# Nanobody design against a DUF3081 domain: working through the interface

The target is a DUF3081 domain-containing protein from unclassified Oleiphilus. The chosen site mixes several kinds of surface. A helix and neighbouring strands offer greasy side chains, but charged residues sit along the same helix. Beside them run loops with exposed backbone, a glycine and several aromatic rings. A binder therefore has to bury nonpolar surface without stranding charges, and also satisfy the polar backbone at the edge. The binder is a nanobody, a single antibody domain that reaches its target mainly through three loops, CDR1, CDR2 and CDR3.

Structures and rankings alike are computed, not measured; whether any of these designs binds in reality is unknown. Numbering runs sequentially along each chain.

Target sequence: MENRIEVRKLLLAAEKVRQHGEQKSGRYFYSGLTLEMSFDGYTFVLSTPKASISVFFHNKFQANYRNNIELEELYDLACKIAKTDAA

Starting nanobody, the first reference: DVQLVESGGGVVQPGGSLRLSCVASGYTISDYVMGWYRQAPGKEREKVAHIALFGATYYADSAKGRFTISRDESKNTVYLQMNSLRPEDTAAYYCRAEGFFSDDSYWGQGTLVTVSS

Structure prediction before any mutation:
Amino acid sequence: MENRIEVRKLLLAAEKVRQHGEQKSGRYFYSGLTLEMSFDGYTFVLSTPKASISVFFHNKFQANYRNNIELEELYDLACKIAKTDAA
Amino acid sequence: DVQLVESGGGVVQPGGSLRLSCVASGYTISDYVMGWYRQAPGKEREKVAHIALFGATYYADSAKGRFTISRDESKNTVYLQMNSLRPEDTAAYYCRAEGFFSDDSYWGQGTLVTVSS
């Protein structure tokens, strides 16, 4: 599962969450996806209640999940949000 | 073949303003953290500013309040607006692109800024 994750799609999803999401305590929430960004703009975290993906500079990421289903759910949600044309 | 070409350097009096431009070719600047660095004679190269993901900006203490980094994705260009220039701002200014999706890092050739009476 992890070898199918595309960092570019995660960035696109994060951009949508930032643009359309509700901001609360330094985090953005949109359609079940939470975004947390670093101050310097080099890293961000996308999460659901069950899983998270931390995205790092130079096309790197680290996922935290209990099973592949939870990671797949997070990634599928991110891909759906990345394709959203409007709010 | 990624190339960065800086322009806009020159000679200006103290208190003056300059706008540096960095035109990128061979890639889209939104995939990169774009930065401005400078190197004065006898000194190490130092970061002045960067613009990164989501438009996040950073400024060195020496630049805060006087310099503004921005980008125009339609022109594939990054700018450094420098106001209230001081003699200590005299340096060669370099544009840098650091890849978010790769290990690539690129430098421009530099543009000279001289602040002198």

## 1. F100G

This variant replaces F100, in CDR3, with glycine. It underperforms the reference in silico. In the reference, F100 packs against target residues V7, F44, V55, F56 and F57, while its backbone hydrogen-bonds with the backbone of H58 and N59. The model gives no reliable placement for G100, so its new contacts are unknown. The likely cost is the aromatic side chain itself, since glycine has nothing to fill a greasy pocket. The reference stays.

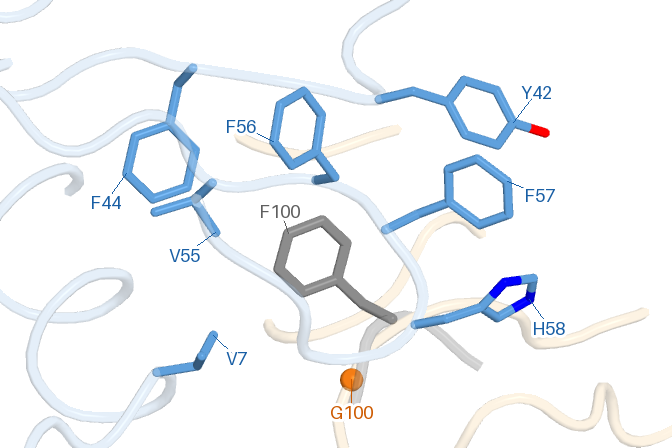
F100G in close-up, with the old side chain in gray, the new residue in orange and target residues V7, Y42, F44, V55, F56, F57 and H58 in blue. Here and below, any dashes link polar atoms that lie close in one sampled model; a bond that most other predictions lack is treated as absent in the text.

## 2. H50R, A56L and E98I

Two replacements fall in CDR2, H50R and A56L, and one in CDR3, E98I. Together they underperform the reference in silico by a wide margin. The binder's H50 side chain hydrogen-bonds to the backbone of the target's D40 and packs on Y42; A56 makes only slight contact with F39, D40 and G41; E98 hydrogen-bonds to Y42 and packs on F57. The variant has no dependable modelled pose. Isoleucine cannot replace glutamate's side-chain hydrogen bond, which may contribute, but the three effects cannot be separated. The reference is unchanged.

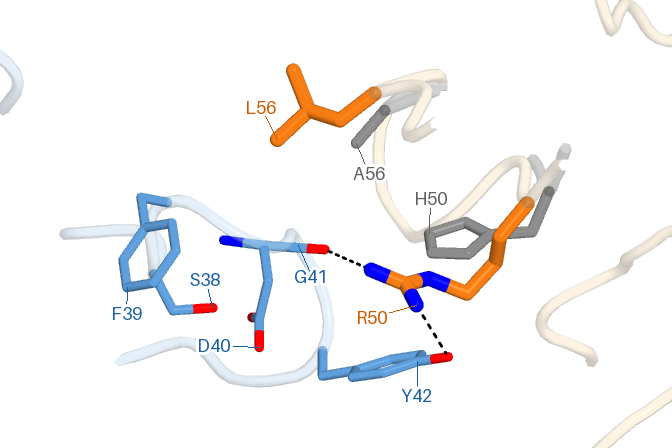
H50R and A56L in close-up, with target residues S38, F39, D40, G41 and Y42.

## 3. D31L, G99T and F100L

Here D31L in CDR1 joins G99T and F100L in CDR3. The variant underperforms in silico, and the reference is kept. D31 forms a salt bridge with the target's R8, the G99 backbone hydrogen-bonds to H58, and F100 fills the greasy pocket described above. None of the new residues can be placed with confidence. Leucine carries no charge, so it cannot keep the salt bridge to R8; that is a plausible part of the loss, though not one this variant isolates.

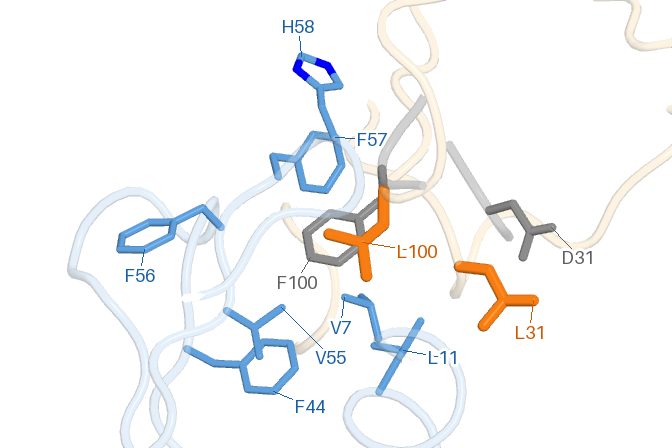
F100L and D31L in close-up, with target residues V7, L11, F44, V55, F56, F57 and H58.

## 4. G55S and F101L

This variant combines G55S in CDR2 with F101L in CDR3. It outperforms the reference in silico and becomes the new reference. Residue 55 has no steady contact with the target before or after. F101 packs on V7, R8 and L11, whereas L101 packs on V7 and R8 only. The contacts therefore do not explain the gain. They show only that leucine, smaller but still nonpolar, keeps most of the patch, and the two replacements are not separated.

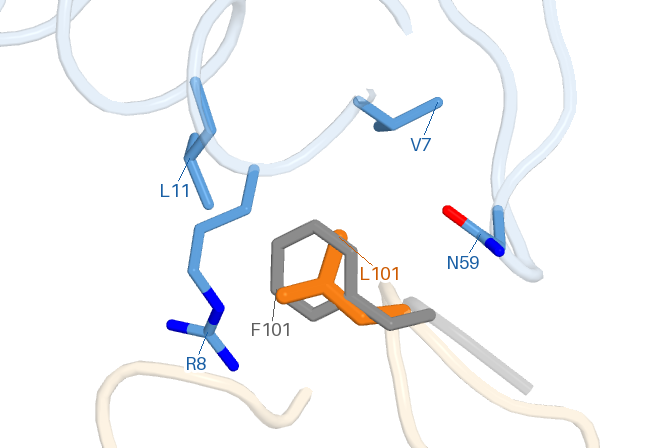
F101L in close-up, with target residues V7, R8, L11 and N59.

## 5. F54L

A single replacement, F54L, changes the middle of CDR2. It performs on a par with the reference in silico, so the reference stays. F54 packs on the target's A14, E15, R18, M37 and F44. L54 keeps all of these except the packing on R18, adds L35, and gains a hydrogen bond from its own backbone to R18. Nearby, the binder's L53 loses its contact with F44. Gains and losses may roughly cancel: both side chains are large and nonpolar enough to cover this patch.

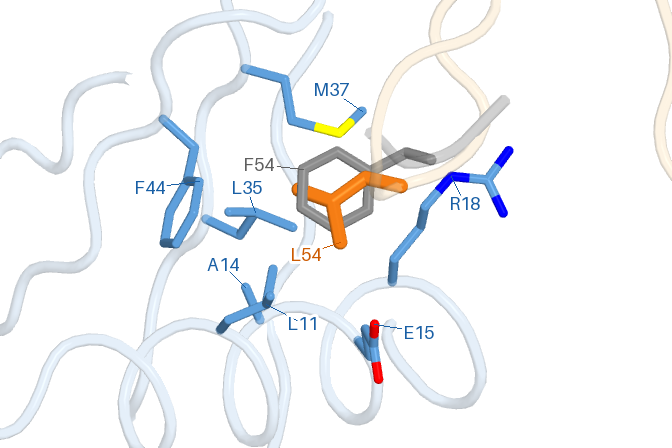
F54L in close-up, with target residues L11, A14, E15, R18, L35, M37 and F44.

## 6. F54L, A56V and G99S

F54L returns, now with A56V in CDR2 and G99S in CDR3. The trio outperforms the reference in silico and is carried forward. L54 again covers A14, E15, M37 and F44 and keeps the backbone hydrogen bond to R18. V56 turns alanine's slight contact into packing on M37, D40 and G41. S99 loses the backbone hydrogen bond to H58 that G99 made, while the binder's Y58 now packs on F39. Because F54L alone brought no change, the gain seems to need at least one of its partners. Valine's extra nonpolar surface is a plausible contributor, but nothing isolates it from G99S.

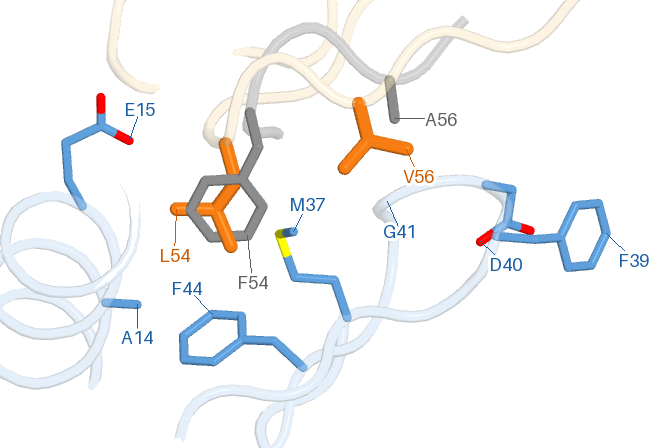
F54L and A56V in close-up, with target residues A14, E15, M37, F39, D40, G41 and F44.

## 7. L54I and Y58R

Two CDR2 positions change, L54I and Y58R. In silico the pair underperforms the reference, which stays in place. I54 gives up L54's contact with F44 but packs on R18, and it keeps the backbone hydrogen bond to that residue. R58 still packs on F39 and now reaches D40 as well. Opposite charges at arginine and D40 might be expected to help, yet no gain is predicted. The lost contact with F44 may matter, though the pairing leaves the cause open.

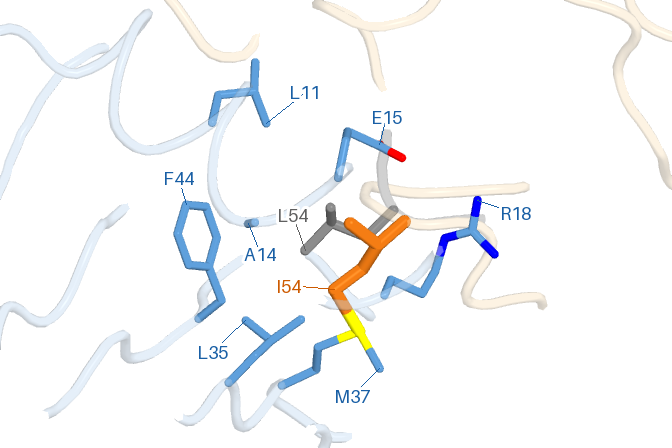
L54I in close-up, with target residues L11, A14, E15, R18, L35, M37 and F44.

## 8. L53V

L53V trims one CDR2 side chain, just before L54. This variant outperforms the reference in silico by a wide margin and takes its place. V53 packs on the target's L11, exactly as L53 did. The differences lie next door: L54 now also packs on L11, and F100 in CDR3 now packs on Y42. The smaller valine may let its neighbours settle more closely on the target, and since this is the only replacement, the gain belongs to it.

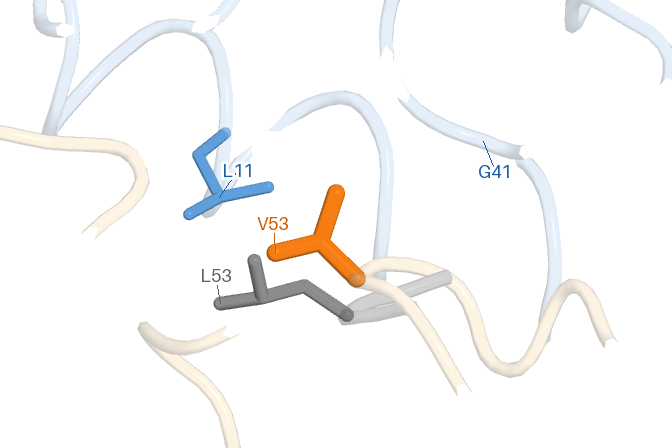
L53V in close-up, with target residues L11 and G41.

## 9. V56I, Y58L and D103G

This variant joins V56I and Y58L in CDR2 with D103G in CDR3. It underperforms the reference in silico, and nothing is carried forward. I56 keeps V56's packing on M37, D40 and G41, L58 keeps Y58's packing on F39, and residue 103 stays at the margin near H58. Elsewhere, H50 packs on D40 and the L101 backbone bonds with that of N59, but V33 loses F57 and the framework residue K47 loses its hydrogen bond to Y42. That lost polar contact may weigh in the result; which replacement causes it is unclear.

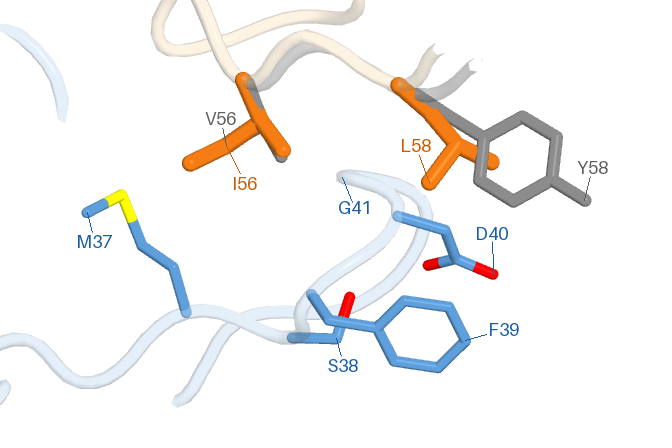
V56I and Y58L in close-up, with target residues M37, S38, F39, D40 and G41.

## 10. L54Y

L54Y puts a tyrosine at the centre of CDR2. The variant underperforms the reference in silico by a wide margin, so L54 remains. Y54 still packs on L11, M37 and F44 and adds R18, but it loses A14, E15 and L35 along with the backbone hydrogen bond to R18. A new contact between the binder's E98 and Y42 does not make up for this. Phenylalanine had matched leucine here in an earlier reference, so an aromatic ring alone is a weak explanation; tyrosine's polar hydroxyl may be what suits this greasy patch poorly.

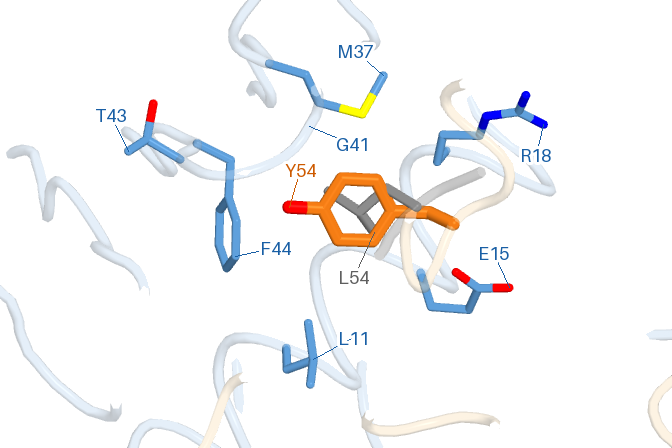
L54Y in close-up, with target residues L11, E15, R18, M37, G41, T43 and F44.

## 11. V56F

V56F enlarges the side chain near the end of CDR2. In silico it falls far short of the reference, which is retained. V56 packs on M37, D40 and G41; F56 keeps M37 and G41 but loses D40. In CDR3, F100 also loses its packing on Y42. Phenylalanine is probably too bulky for this spot, where valine fits without disturbing its surroundings.

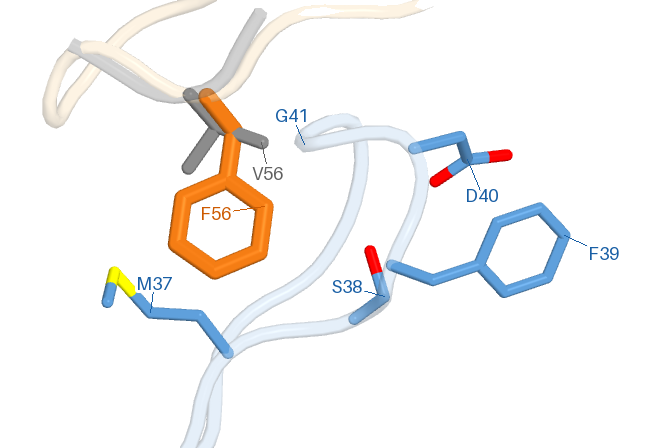
V56F in close-up, with target residues M37, S38, F39, D40 and G41.

## 12. F100Q and L101V

Neighbouring CDR3 residues change together, F100Q and L101V. The variant underperforms in silico by a wide margin, leaving the reference as it was. F100 packs on V7, Y42, F44, V55, F56 and F57. Q100 packs only on F57, though its side chain hydrogen-bonds to the backbone of F56 and its own backbone bonds with H58 and N59 survive. V101 keeps R8 but loses V7. One new hydrogen bond probably does not repay so much lost nonpolar packing.

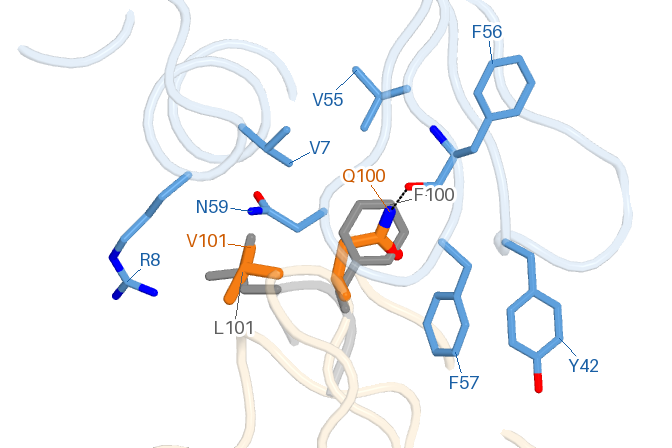
F100Q and L101V in close-up, with target residues V7, R8, Y42, V55, F56, F57 and N59.

## 13. A52Y and F100Q

F100Q appears again, this time with A52Y in CDR2. The pair also underperforms the reference by a wide margin in silico, and the reference stands. A52 packs on the target's G41, and F100 holds the pocket already described. No trustworthy pose emerges for either new residue, so contacts cannot settle the cause. Swapping an aromatic side chain for a polar one at 100 is again a likely burden, while the share due to the much larger Y52 is unknown.

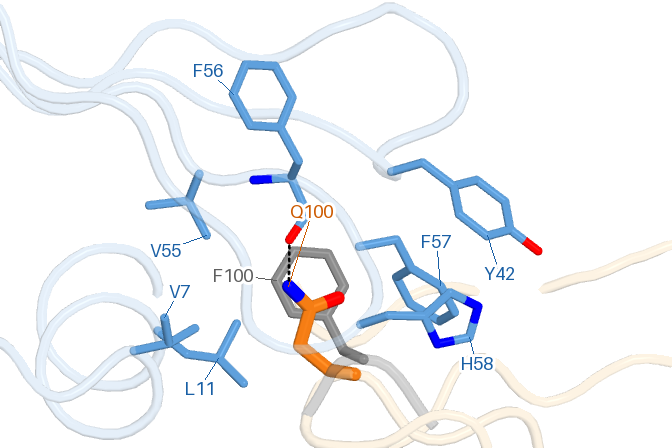
F100Q in close-up, with target residues V7, L11, Y42, V55, F56, F57 and H58.

## 14. L54P and L101M

L54P in CDR2 is paired with L101M in CDR3. In silico this variant trails the reference by a wide margin, and neither replacement is kept. P54 packs on E15, R18, M37 and F44, but loses L11, A14, L35 and the backbone hydrogen bond to R18. M101 retains V7 and R8 and adds N59. With contacts at 101 preserved, the losses at 54 look the more likely cause; proline is smaller and more rigid than leucine. The pairing keeps this tentative.

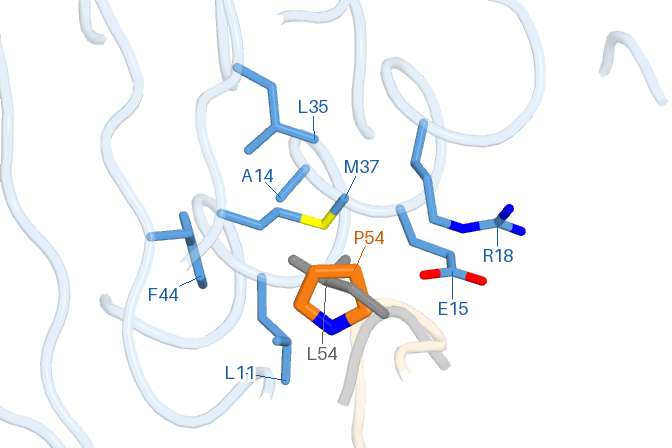
L54P in close-up, with target residues L11, A14, E15, R18, L35, M37 and F44.

## 15. L101Q

L101Q makes one CDR3 side chain polar. It underperforms the reference in silico by a wide margin, so L101 stays. Leucine packs on V7 and R8; glutamine holds on to R8 alone, and F100 beside it loses Y42. The polar side chain is probably a poor match for nonpolar V7.

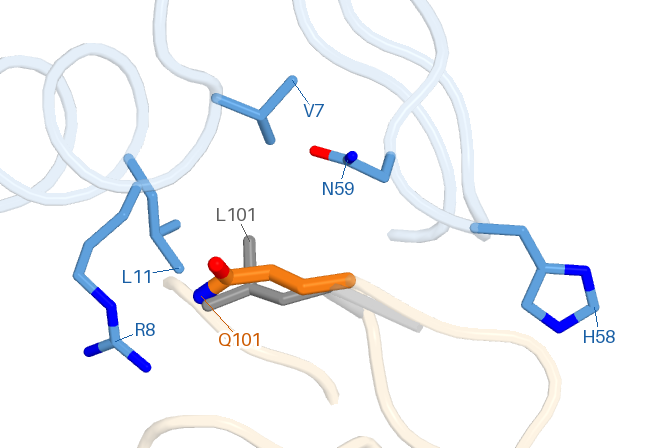
L101Q in close-up, with target residues V7, R8, L11, H58 and N59.

## 16. V33M and H50W

The variant pairs V33M in CDR1 with H50W in CDR2. It underperforms the reference in silico by a wide margin, and the reference holds. M33 packs on Y42 and F57, as V33 did. W50 still packs on Y42 but loses the side-chain hydrogen bond to the backbone of D40. Further losses follow: V56 from D40, F100 from Y42, and the S102 backbone hydrogen bond to H58. The larger tryptophan may upset the surrounding fit, although V33M cannot be excluded.

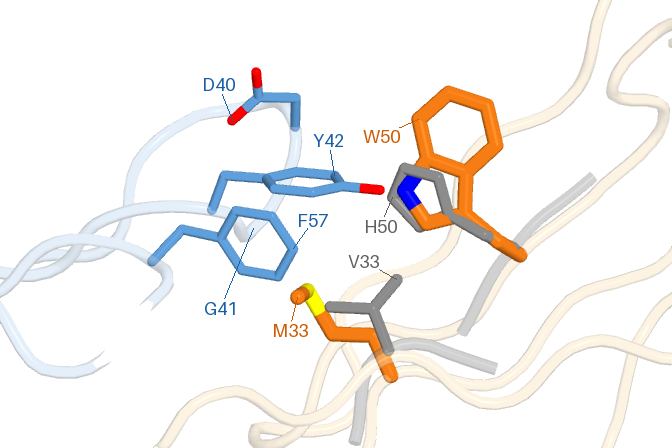
V33M and H50W in close-up, with target residues D40, G41, Y42 and F57.

## The overall best design

The best design is the variant from trial 8. It differs from the start by L53V, F54L, G55S, A56V, G99S and F101L, and is predicted to be far better than the start, with a confident modelled interface.

Final nanobody: DVQLVESGGGVVQPGGSLRLSCVASGYTISDYVMGWYRQAPGKEREKVAHIAVLSVTYYADSAKGRFTISRDESKNTVYLQMNSLRPEDTAAYYCRAESFLSDDSYWGQGTLVTVSS

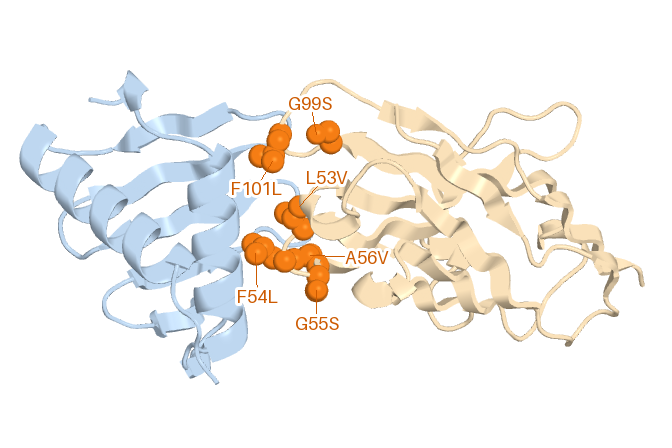
The whole final complex, with the target in pale blue, the binder in pale orange and the side chains that differ from the start as orange spheres.

## What this target wants from a binder

The predictions favor a greasy core with a few well-placed polar contacts around it. In CDR3, position 100 favors phenylalanine, which fills the pocket around V7, F44, V55, F56 and F57. Glycine alone does worse there, and leucine and glutamine do worse in combinations. Position 101 favors leucine against V7 and R8; glutamine alone is clearly disfavored, while valine and methionine were tried only alongside other changes.

In CDR2, position 54 favors a sizeable nonpolar side chain across A14, E15, M37 and F44. Leucine and phenylalanine are on a par, tyrosine is strongly disfavored, and isoleucine and proline remain less certain because each came with a partner. Position 53 favors valine over leucine. Position 56 appears to suit valine, with phenylalanine too large.

Around this core, the predictions support keeping H50 for the backbone of D40, D31 for R8, and E98 and K47 for Y42, though none of these was tested by a replacement on its own. What to avoid is polarity in the greasy pockets, excess bulk at 56, and trading broad nonpolar packing for a single new hydrogen bond.